# Editing a nanobody against a RelE/StbE toxin

The surface in question is a stretch of beta strands, with adjoining loops and the edge of a helix, and it mixes charged side chains with greasy ones. It belongs to a RelE/StbE family mRNA interferase toxin from a Verrucomicrobiota type II toxin-antitoxin system, and the sequence may be just one domain.

Target: MIFRRAVRFKREFKALPPDIQRVARAKFALFSSNWRHPSLRYHKLEGLTWHGHQVFDLWVTEHYRVLFVIDHDVIVSFSIGPHGIVSK

Starting nanobody: QVQLQESGGGLVQAGGSLRVSCAASGRTFSILVMAWFRQAPGKEREFLAAMNGDRPLAYGDSVRGRFTISRDYAKNSVDLQLDGLRPEDTAVYYCAAYLERSRGDEWQFKVYWGQGTQVTVSS

Predicted complex (target, then binder):
């Protein structure tokens, strides 16, 4: 598998709190070695597409996620940040 | 568990604009992603836009540049601004909520759908 990061992902990563950046780096190391590792808790976001490809997510922490797509042997991570609908 | 209610549909002239809103209620703390879809008669449901928390995630290819997803904190809703409307945008617009739940030792992923709101664009 070839792992790539979109421009948007790089920008969003730099905006994360430093402690979240450290956790995200560890998760991405695991992701690169075994993207199906159970501790990543990846899920298919059925119906959601990014440039025509099915969107998946994986856990950085309970509150932070990476979004990615799979195109043949290429995995593109295109977003990282907090998740959910937050009223406050 | 989660209930979704769309609003803001209606009849509009070509070139016009509408804003559709999706309010979520119930166990909303588990919502991972909110998304908008549409379905025209005889066609498959089409992905339009998705939002994660405060951040737009993605747009469908057919609507990129014309539709804008956003969060309305006052209403606790996810809105879709529909600009530059064309007759081919006529459809029922659906909101979807993507939830992640723990059930026993398993993680379950579930999608809840709203009832839809009709958008009709006249030429």
């Amino acid at each position: 598998m070839i792992f790539r990061r979109a421009v948007r992902f790089k920008r969003e990563f730099k905006a994360l709190p430093p402690d979240i950046q450290r956790v995200a780096r560890a998760k991405f190391a695991l992701f690169s070695s075994n993207w199906r590792h159970p501790s990543l808790r990846y899920h298919k976001l059925e119906g959601l597409t990014w440039h025509g490809h099915q969107v998946f997510d994986l856990w950085v922490t309970e509150h932070y996620r990476v979004l990615f797509v799979i195109d043949h042997d290429v995995i593109v991570s295109f977003s990282i940040g907090p998740h959910g609908i937050v009223s406050k | 568990q989660v209930q979704l209610q769309e609003s803001g549909g209606g009849l509009v002239q070509a070139g016009g604009s509408l804003r559709v809103s999706c309010a979520a209620s119930g166990r909303t703390f588990s919502i991972l992603v909110m998304a908008w879809f549409r379905q025209a008669p005889g066609k498959e449901r089409e992905f339009l836009a998705a939002m994660n928390g405060d951040r737009p995630l993605a747009y469908g290819d057919s609507v990129r540049g014309r539709f804008t997803i956003s969060r309305d904190y006052a209403k606790n809703s996810v809105d879709l601004q529909l600009d530059g409307l064309r007759p081919e945008d006529t459809a029922v617009y659906y909101c979807a909520a993507y939830l992640e739940r723990s059930r026993g030792d398993e993680w379950q992923f579930k999608v809840y759908w709203g009832q839809g709101t009709q958008v009709t664009v006249s030429s």

Every structure here is modeled, and every verdict on binding is a prediction from that modeled interface, not a measurement. Numbering runs sequentially along each chain, without an antibody scheme. A script picks the edits, always in the nanobody, and each step is compared with the running best. At first that is the starting design, which the model cannot place confidently on the toxin.

## Step 1: Gly53Ser and Pro56Ser

Problem: What do two serines do in the CDR2 loop?

Solution: Computed binding goes down. Replacing glycine and proline changes the backbone's freedom, but neither design docks reliably, so contacts offer no explanation.

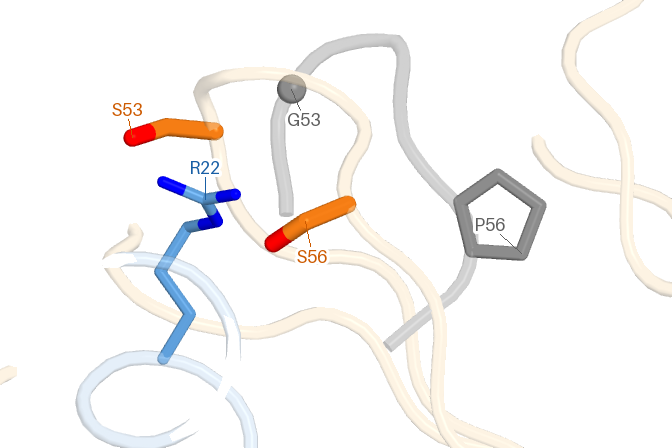
Gly53Ser and Pro56Ser near target Arg22, with the old binder laid onto the new pose, old side chains gray, new ones orange and target residues blue. These views use one predicted model apiece and draw its polar contacts as dashes; the text goes by what most predictions agree on, which may be fewer bonds.

## Step 2: Ala58Asp and Glu100Tyr

Problem: How about adding an acid to CDR2 and trading one for a ring in CDR3?

Solution: The pair is expected to hurt. The pose remains uncertain, and neither edit can be singled out.

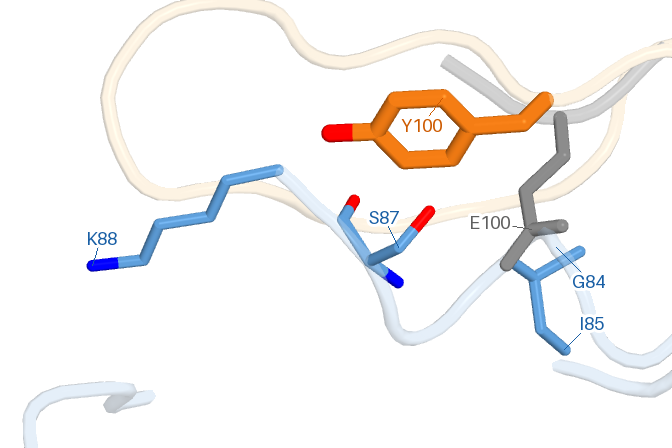
Glu100Tyr with target Gly84, Ile85, Ser87 and Lys88, the old binder laid onto the new pose.

## Step 3: Leu57Pro and Phe109Gly

Problem: What follows from removing hydrophobic bulk in CDR2 and CDR3?

Solution: This variant is less likely to bind, by the model. There is still no trustworthy interface to interpret, and the start remains the running best.

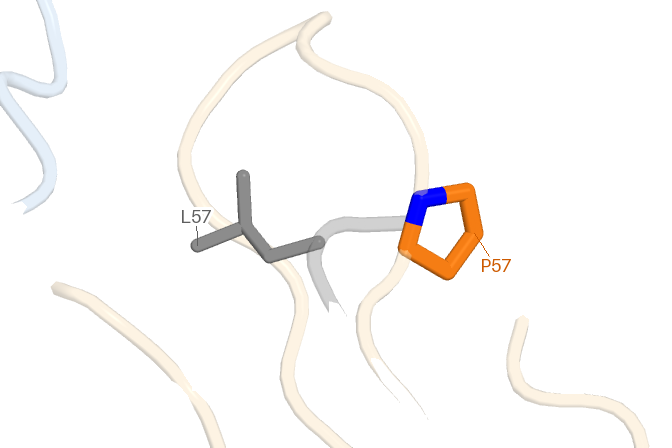
Leu57Pro, the old binder laid onto the new pose, with no target residue close enough to draw.

## Step 4: Glu100Ser

Problem: What if this CDR3 glutamate becomes a small, neutral serine?

Solution: Computed binding goes up, and the edit is carried forward. A defined pose emerges, with Ser100 hydrogen bonding to target Trp59 and Arg65, and its backbone also bonding to Arg65. A short hydroxyl side chain probably fits against these strand residues where the longer acid does not.

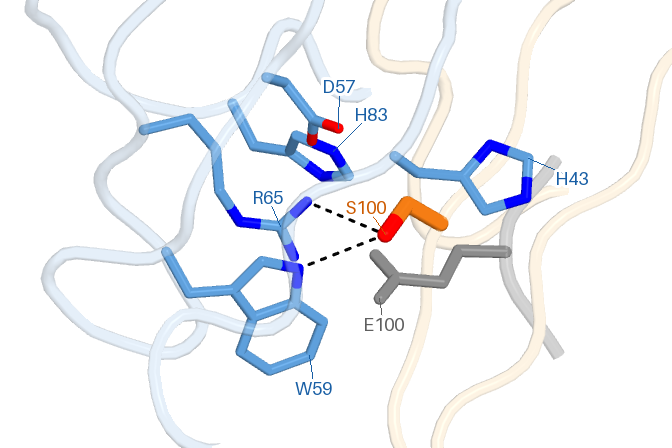
Glu100Ser with target His43, Asp57, Trp59, Arg65 and His83.

## Step 5: Ile31Val and Tyr98Trp

Problem: How does a smaller CDR1 residue combine with a larger CDR3 ring?

Solution: The modeled pair scores far below the running best, and the pose becomes unreliable. Ile31 had paired its backbone with target Gly84 and rested on Val86. Tyr98 had lain against target Leu45 and Leu48, hydrogen bonding to the Glu46 backbone. Tryptophan may be too bulky there, though neither edit is isolated.

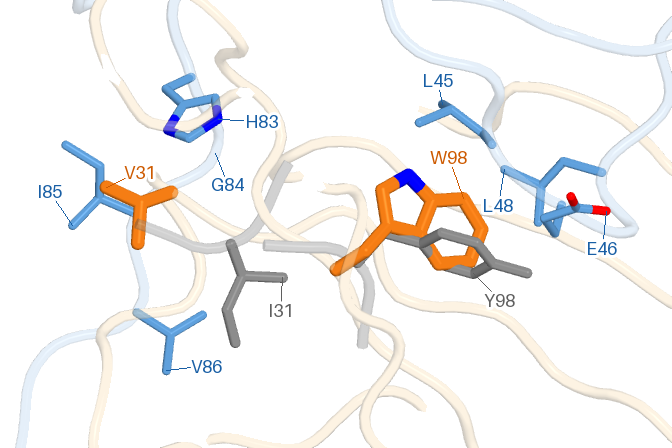
Tyr98Trp and Ile31Val laid onto the earlier pose, with target Leu45, Glu46, Leu48, Gly84 and Val86.

## Step 6: Arg55Tyr

Problem: What happens when a CDR2 arginine turns aromatic?

Solution: Computed binding goes down sharply, leaving no dependable pose. Arg55 had formed a salt bridge with Glu12 on the target's helix, despite the like charges of target Arg8 and Arg11 nearby. Tyrosine cannot make that bridge, which apparently matters more than relieving the repulsion.

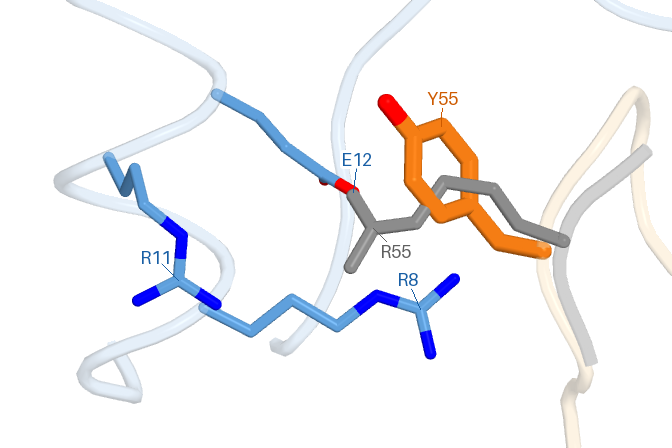
Arg55Tyr with target Arg8, Arg11 and Glu12.

## Step 7: Ser100Gly

Problem: What if position 100 has no side chain?

Solution: The design is far less likely to bind, by the model, and no longer docks clearly. Glycine lacks serine's hydroxyl for bonding to target Trp59 and Arg65, and it loosens the loop. Smallness alone seems insufficient.

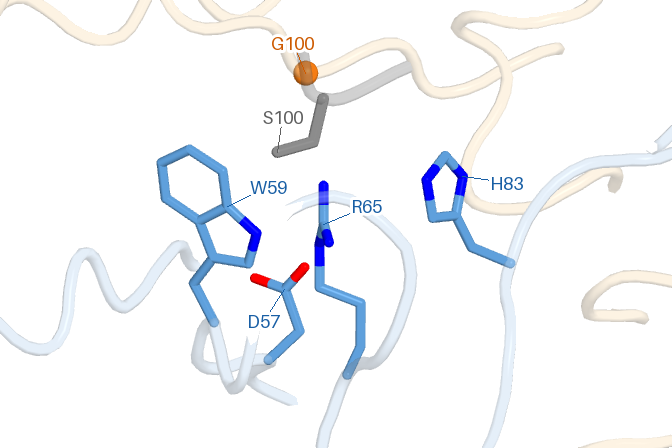
Ser100Gly with target Asp57, Trp59, Arg65 and His83.

## Step 8: Tyr98Val and Phe109Pro

Problem: How does CDR3 fare with two rings swapped for compact residues?

Solution: These edits are expected to hurt badly, and the pose is lost. Tyr98 had covered target Leu45 and Leu48, while Phe109 lay against His43 and Leu45. The replacements probably leave this greasy loop exposed, and proline may also distort CDR3.

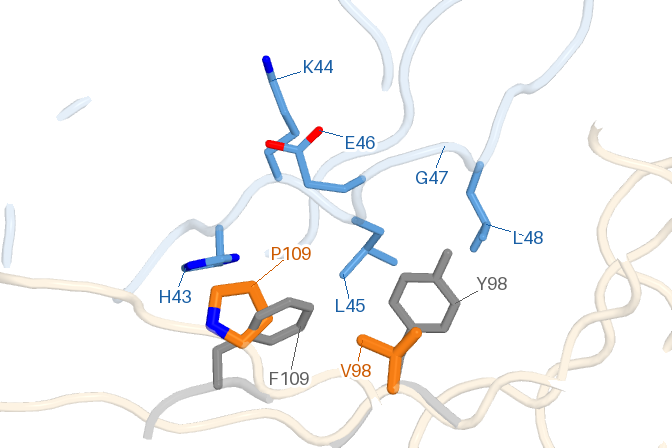
Tyr98Val and Phe109Pro laid onto the earlier pose, with target residues His43 through Leu48.

## Step 9: Ser30Asp and Ser100Tyr

Problem: What do an acid in CDR1 and a ring at position 100 bring?

Solution: Computed binding goes down. Ser30 had only grazed target His83, and neither new residue holds a lasting contact. The nanobody shifts, losing Ser100's hydrogen bonds and Ser102's packing on target Trp59. Tyrosine's hydroxyl may sit too far out to replace serine's.

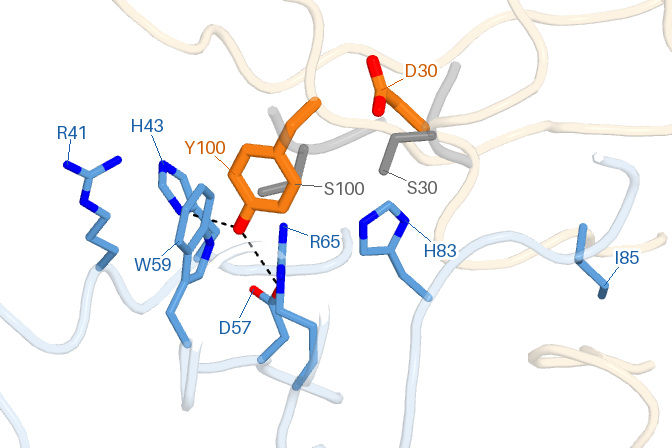
Ser100Tyr and Ser30Asp with target Trp59, Arg65, His83 and Ile85.

## Step 10: Trp107Tyr and Phe109Thr

Problem: What about tyrosine and threonine late in CDR3?

Solution: Computed binding stays about level, so the running best stands. Trp107 had leaned on target Arg41, and Tyr107 adds packing on His43 and Trp59 and a hydrogen bond to Asp57. However, Thr109 only brushes target His43 and Leu45, binder Phe47 leaves target Leu48, and Ser100 loses its backbone bond. Gains and losses may cancel.

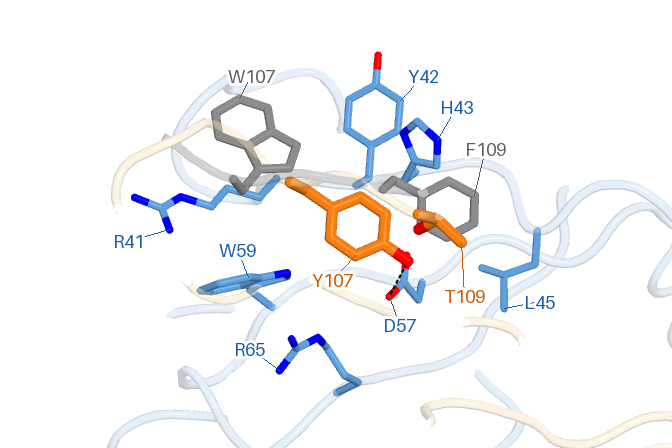
Trp107Tyr and Phe109Thr with target Arg41, His43, Leu45, Asp57 and Trp59.

## Step 11: Ser100Lys

Problem: How does a positive charge do at position 100?

Solution: In the model, lysine scores below serine, and the placement turns uncertain. Serine had bonded to target Trp59 and Arg65, and a long cation is probably a poor neighbor for that arginine.

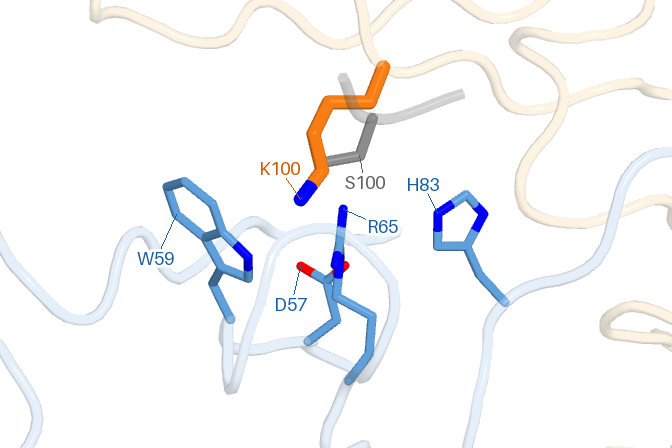
Ser100Lys with target Asp57, Trp59, Arg65 and His83.

## Step 12: Ala35Met and Ser100Leu

Problem: What do larger hydrophobic residues do in CDR1 and CDR3?

Solution: The variant is much less likely to bind, by the model, and has no settled pose. Ala35 had just reached target Leu48, so methionine may crowd it. Leucine cannot reproduce serine's side-chain hydrogen bonds. Either edit could be responsible.

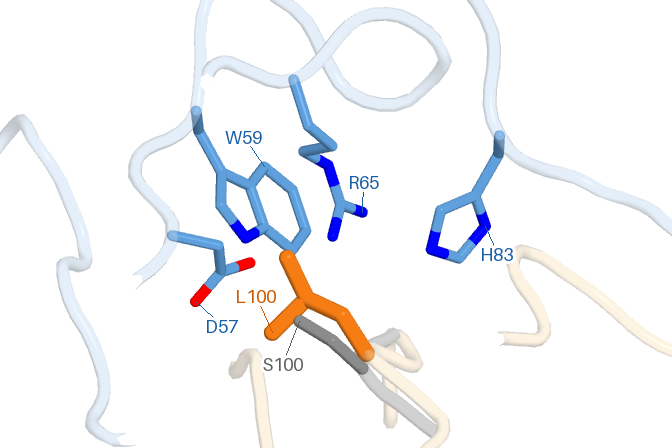
Ser100Leu laid onto the earlier pose, with target Asp57, Trp59, Arg65 and His83.

## Step 13: Ser102Asn and Trp107Asp

Problem: What happens with an amide and an acid in the middle of CDR3?

Solution: Computed binding goes down steeply, and the docking becomes doubtful. Ser102 had nestled against target Trp59, and Trp107 against Arg41. Aspartate could in principle pair with that arginine, but lacks the flat face that seems to suit it.

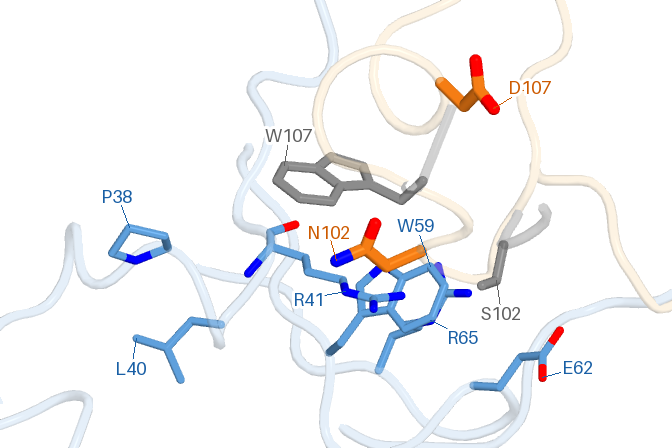
Ser102Asn and Trp107Asp laid onto the earlier pose, with target Arg41, Trp59, Glu62 and Arg65.

## Step 14: Arg103Lys and Phe109Tyr

Problem: What do two conservative CDR3 swaps do?

Solution: They are expected to help, and both join the running best. Position 103 makes no persistent contact either way. Tyr109 keeps phenylalanine's packing on target His43 and Leu45, adds packing on Asp57, and hydrogen bonds to Asp57, Trp59 and the Arg41 backbone. Binder Phe47 slips off target Leu48. The added hydroxyl is the likelier cause of the gain, though it is not tested alone.

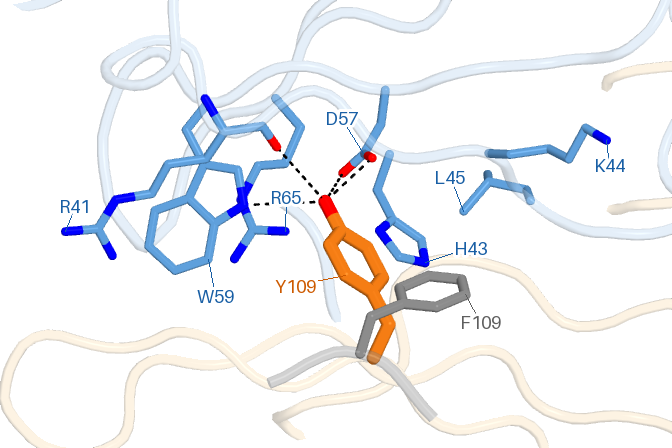
Phe109Tyr with target Arg41, His43, Leu45, Asp57 and Trp59.

## Step 15: Arg55Lys

Problem: How does lysine compare with arginine in CDR2?

Solution: Computed binding hardly moves, and arginine stays. Lys55 only skims target Arg8 and Glu12, giving up both the repulsion and the salt bridge, while Tyr109 loses touch with target Asp57. Since tyrosine at position 55 fared so poorly, a flexible positive side chain may matter more than the bridge itself.

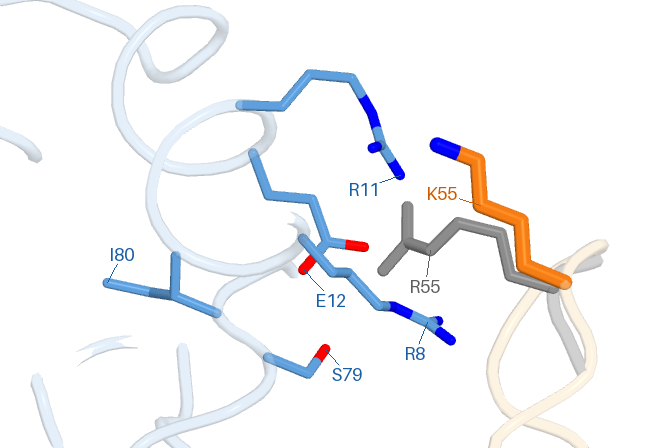
Arg55Lys with target Arg8, Arg11 and Glu12.

## Step 16: Ile31Val and Glu106Tyr

Problem: What if valine in CDR1 accompanies an acid-to-ring swap in CDR3?

Solution: Computed binding goes up substantially, and both edits are kept. Val31 retains the backbone pairing with target Gly84 and packs against Gly84 and Val86, where isoleucine had been touching Ile85. Binder Phe47 returns to target Leu48, and Ser102's backbone bonds to target Glu62. Position 106 has no stable contact before or after, so any effect there is probably indirect. The credit cannot be divided, but valine's presence here casts more suspicion on Tyr98Trp in step 5.

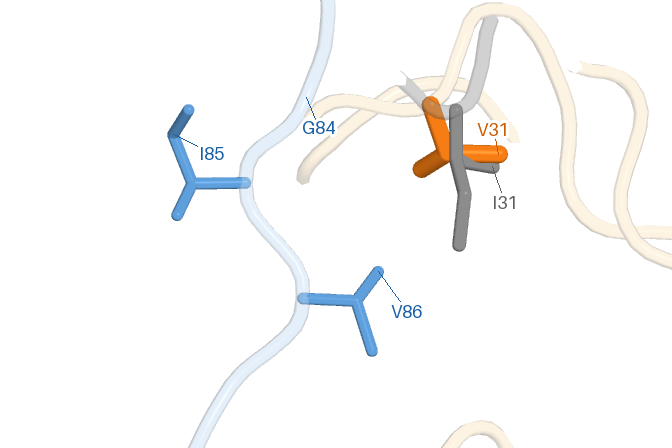
Ile31Val with target Gly84, Ile85 and Val86.

## Step 17: Phe29Ser and Arg55Lys

Problem: What does a serine in CDR1 do alongside lysine in CDR2?

Solution: The predicted complex scores far below the running best. Phe29 had packed on target Val86 and paired with its backbone, whereas Ser29 merely brushes Ile85. The pose slides, and binder Leu32 takes over Val31's backbone bond to target Gly84. Lys55 bridges to target Glu12 and bonds to the Ile80 backbone. Since lysine alone was about neutral earlier, losing the ring is the likelier cause.

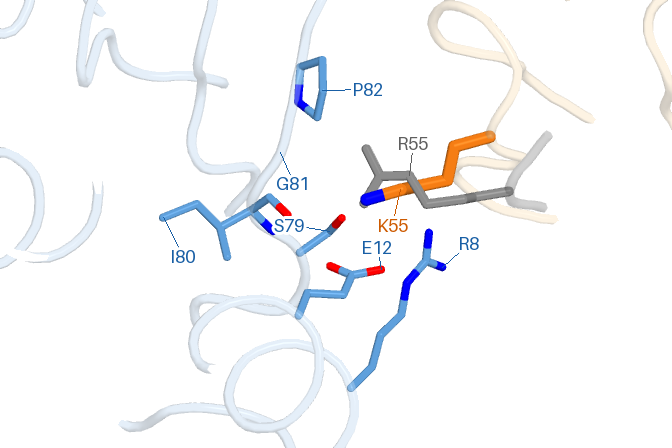
Arg55Lys with target Arg8, Glu12 and Ile80.

## Step 18: Asn52Leu and Trp107Val

Problem: How do branched hydrophobic residues fare in CDR2 and CDR3?

Solution: The pair is expected to hurt. Asn52 had grazed target Pro82, while Leu52 packs on Leu67. Val107 keeps tryptophan's target partners Arg41, His43 and Trp59, presumably covering them less fully. Binder Val31, Phe47 and Ala58 also lose their packing on target Gly84, Thr49 and Trp50, respectively, which may outweigh the new contact.

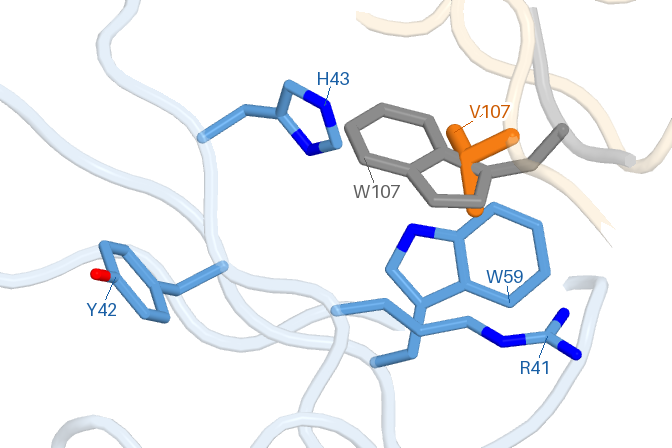
Trp107Val with target Arg41, Tyr42, His43 and Trp59.

## Step 19: Phe29Ser and Val31Ile

Problem: What about serine and isoleucine together in CDR1?

Solution: This design is far less likely to bind, by the model. Ser29 lets go of target Val86, and Ile31 moves its backbone pairing from target Gly84 to Val86. Binder Asn52 gains a contact with target His83, but Leu32 loses target Leu45, Asp57 and Arg65. CDR1 again seems to slip out of register without Phe29, though isoleucine may contribute.

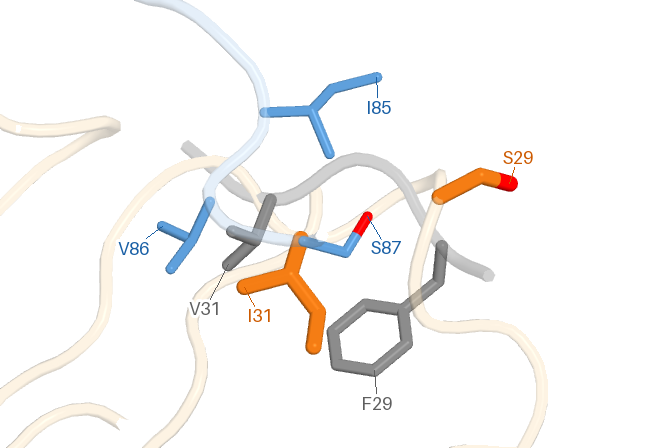
Val31Ile and Phe29Ser with target Ile85, Val86 and Ser87, the old binder laid onto the new pose.

## What this target wants

The best design comes from step 16 and carries Ile31Val, Glu100Ser, Arg103Lys, Glu106Tyr and Phe109Tyr. It is far more likely to bind than the start, by the model, and its predicted interface is confident.

Final nanobody: QVQLQESGGGLVQAGGSLRVSCAASGRTFSVLVMAWFRQAPGKEREFLAAMNGDRPLAYGDSVRGRFTISRDYAKNSVDLQLDGLRPEDTAVYYCAAYLSRSKGDYWQYKVYWGQGTQVTVSS

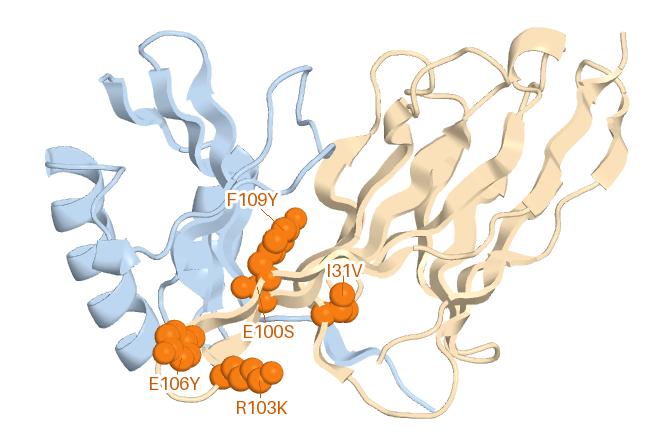
The final complex, target pale blue and binder pale orange, with side chains that differ from the start as orange spheres.

The predictions favor a CDR1 that pairs its backbone with target Gly84 and Val86, with Phe29 and a compact Val31 packing alongside. They favor hydrophobic cover for target Leu45 and Leu48, supplied by binder Leu32, Val33, Phe37, Phe47, Tyr98 and Tyr109. Both tyrosines also hydrogen bond to the target's Glu46 backbone in the final model.

Position 100 does best with serine, whose short polar side chain meets target Arg65, while Ser102 bonds to target Glu62. A ring at 107 suits target Arg41, His43 and Trp59, and arginine or lysine at 55 suits the helix around target Glu12.

The predictions argue against bulk, charge or glycine at 100, and against tyrosine at 55. On less direct evidence from paired edits, they also discourage replacing Tyr98 or stripping the rings from 29, 107 and 109.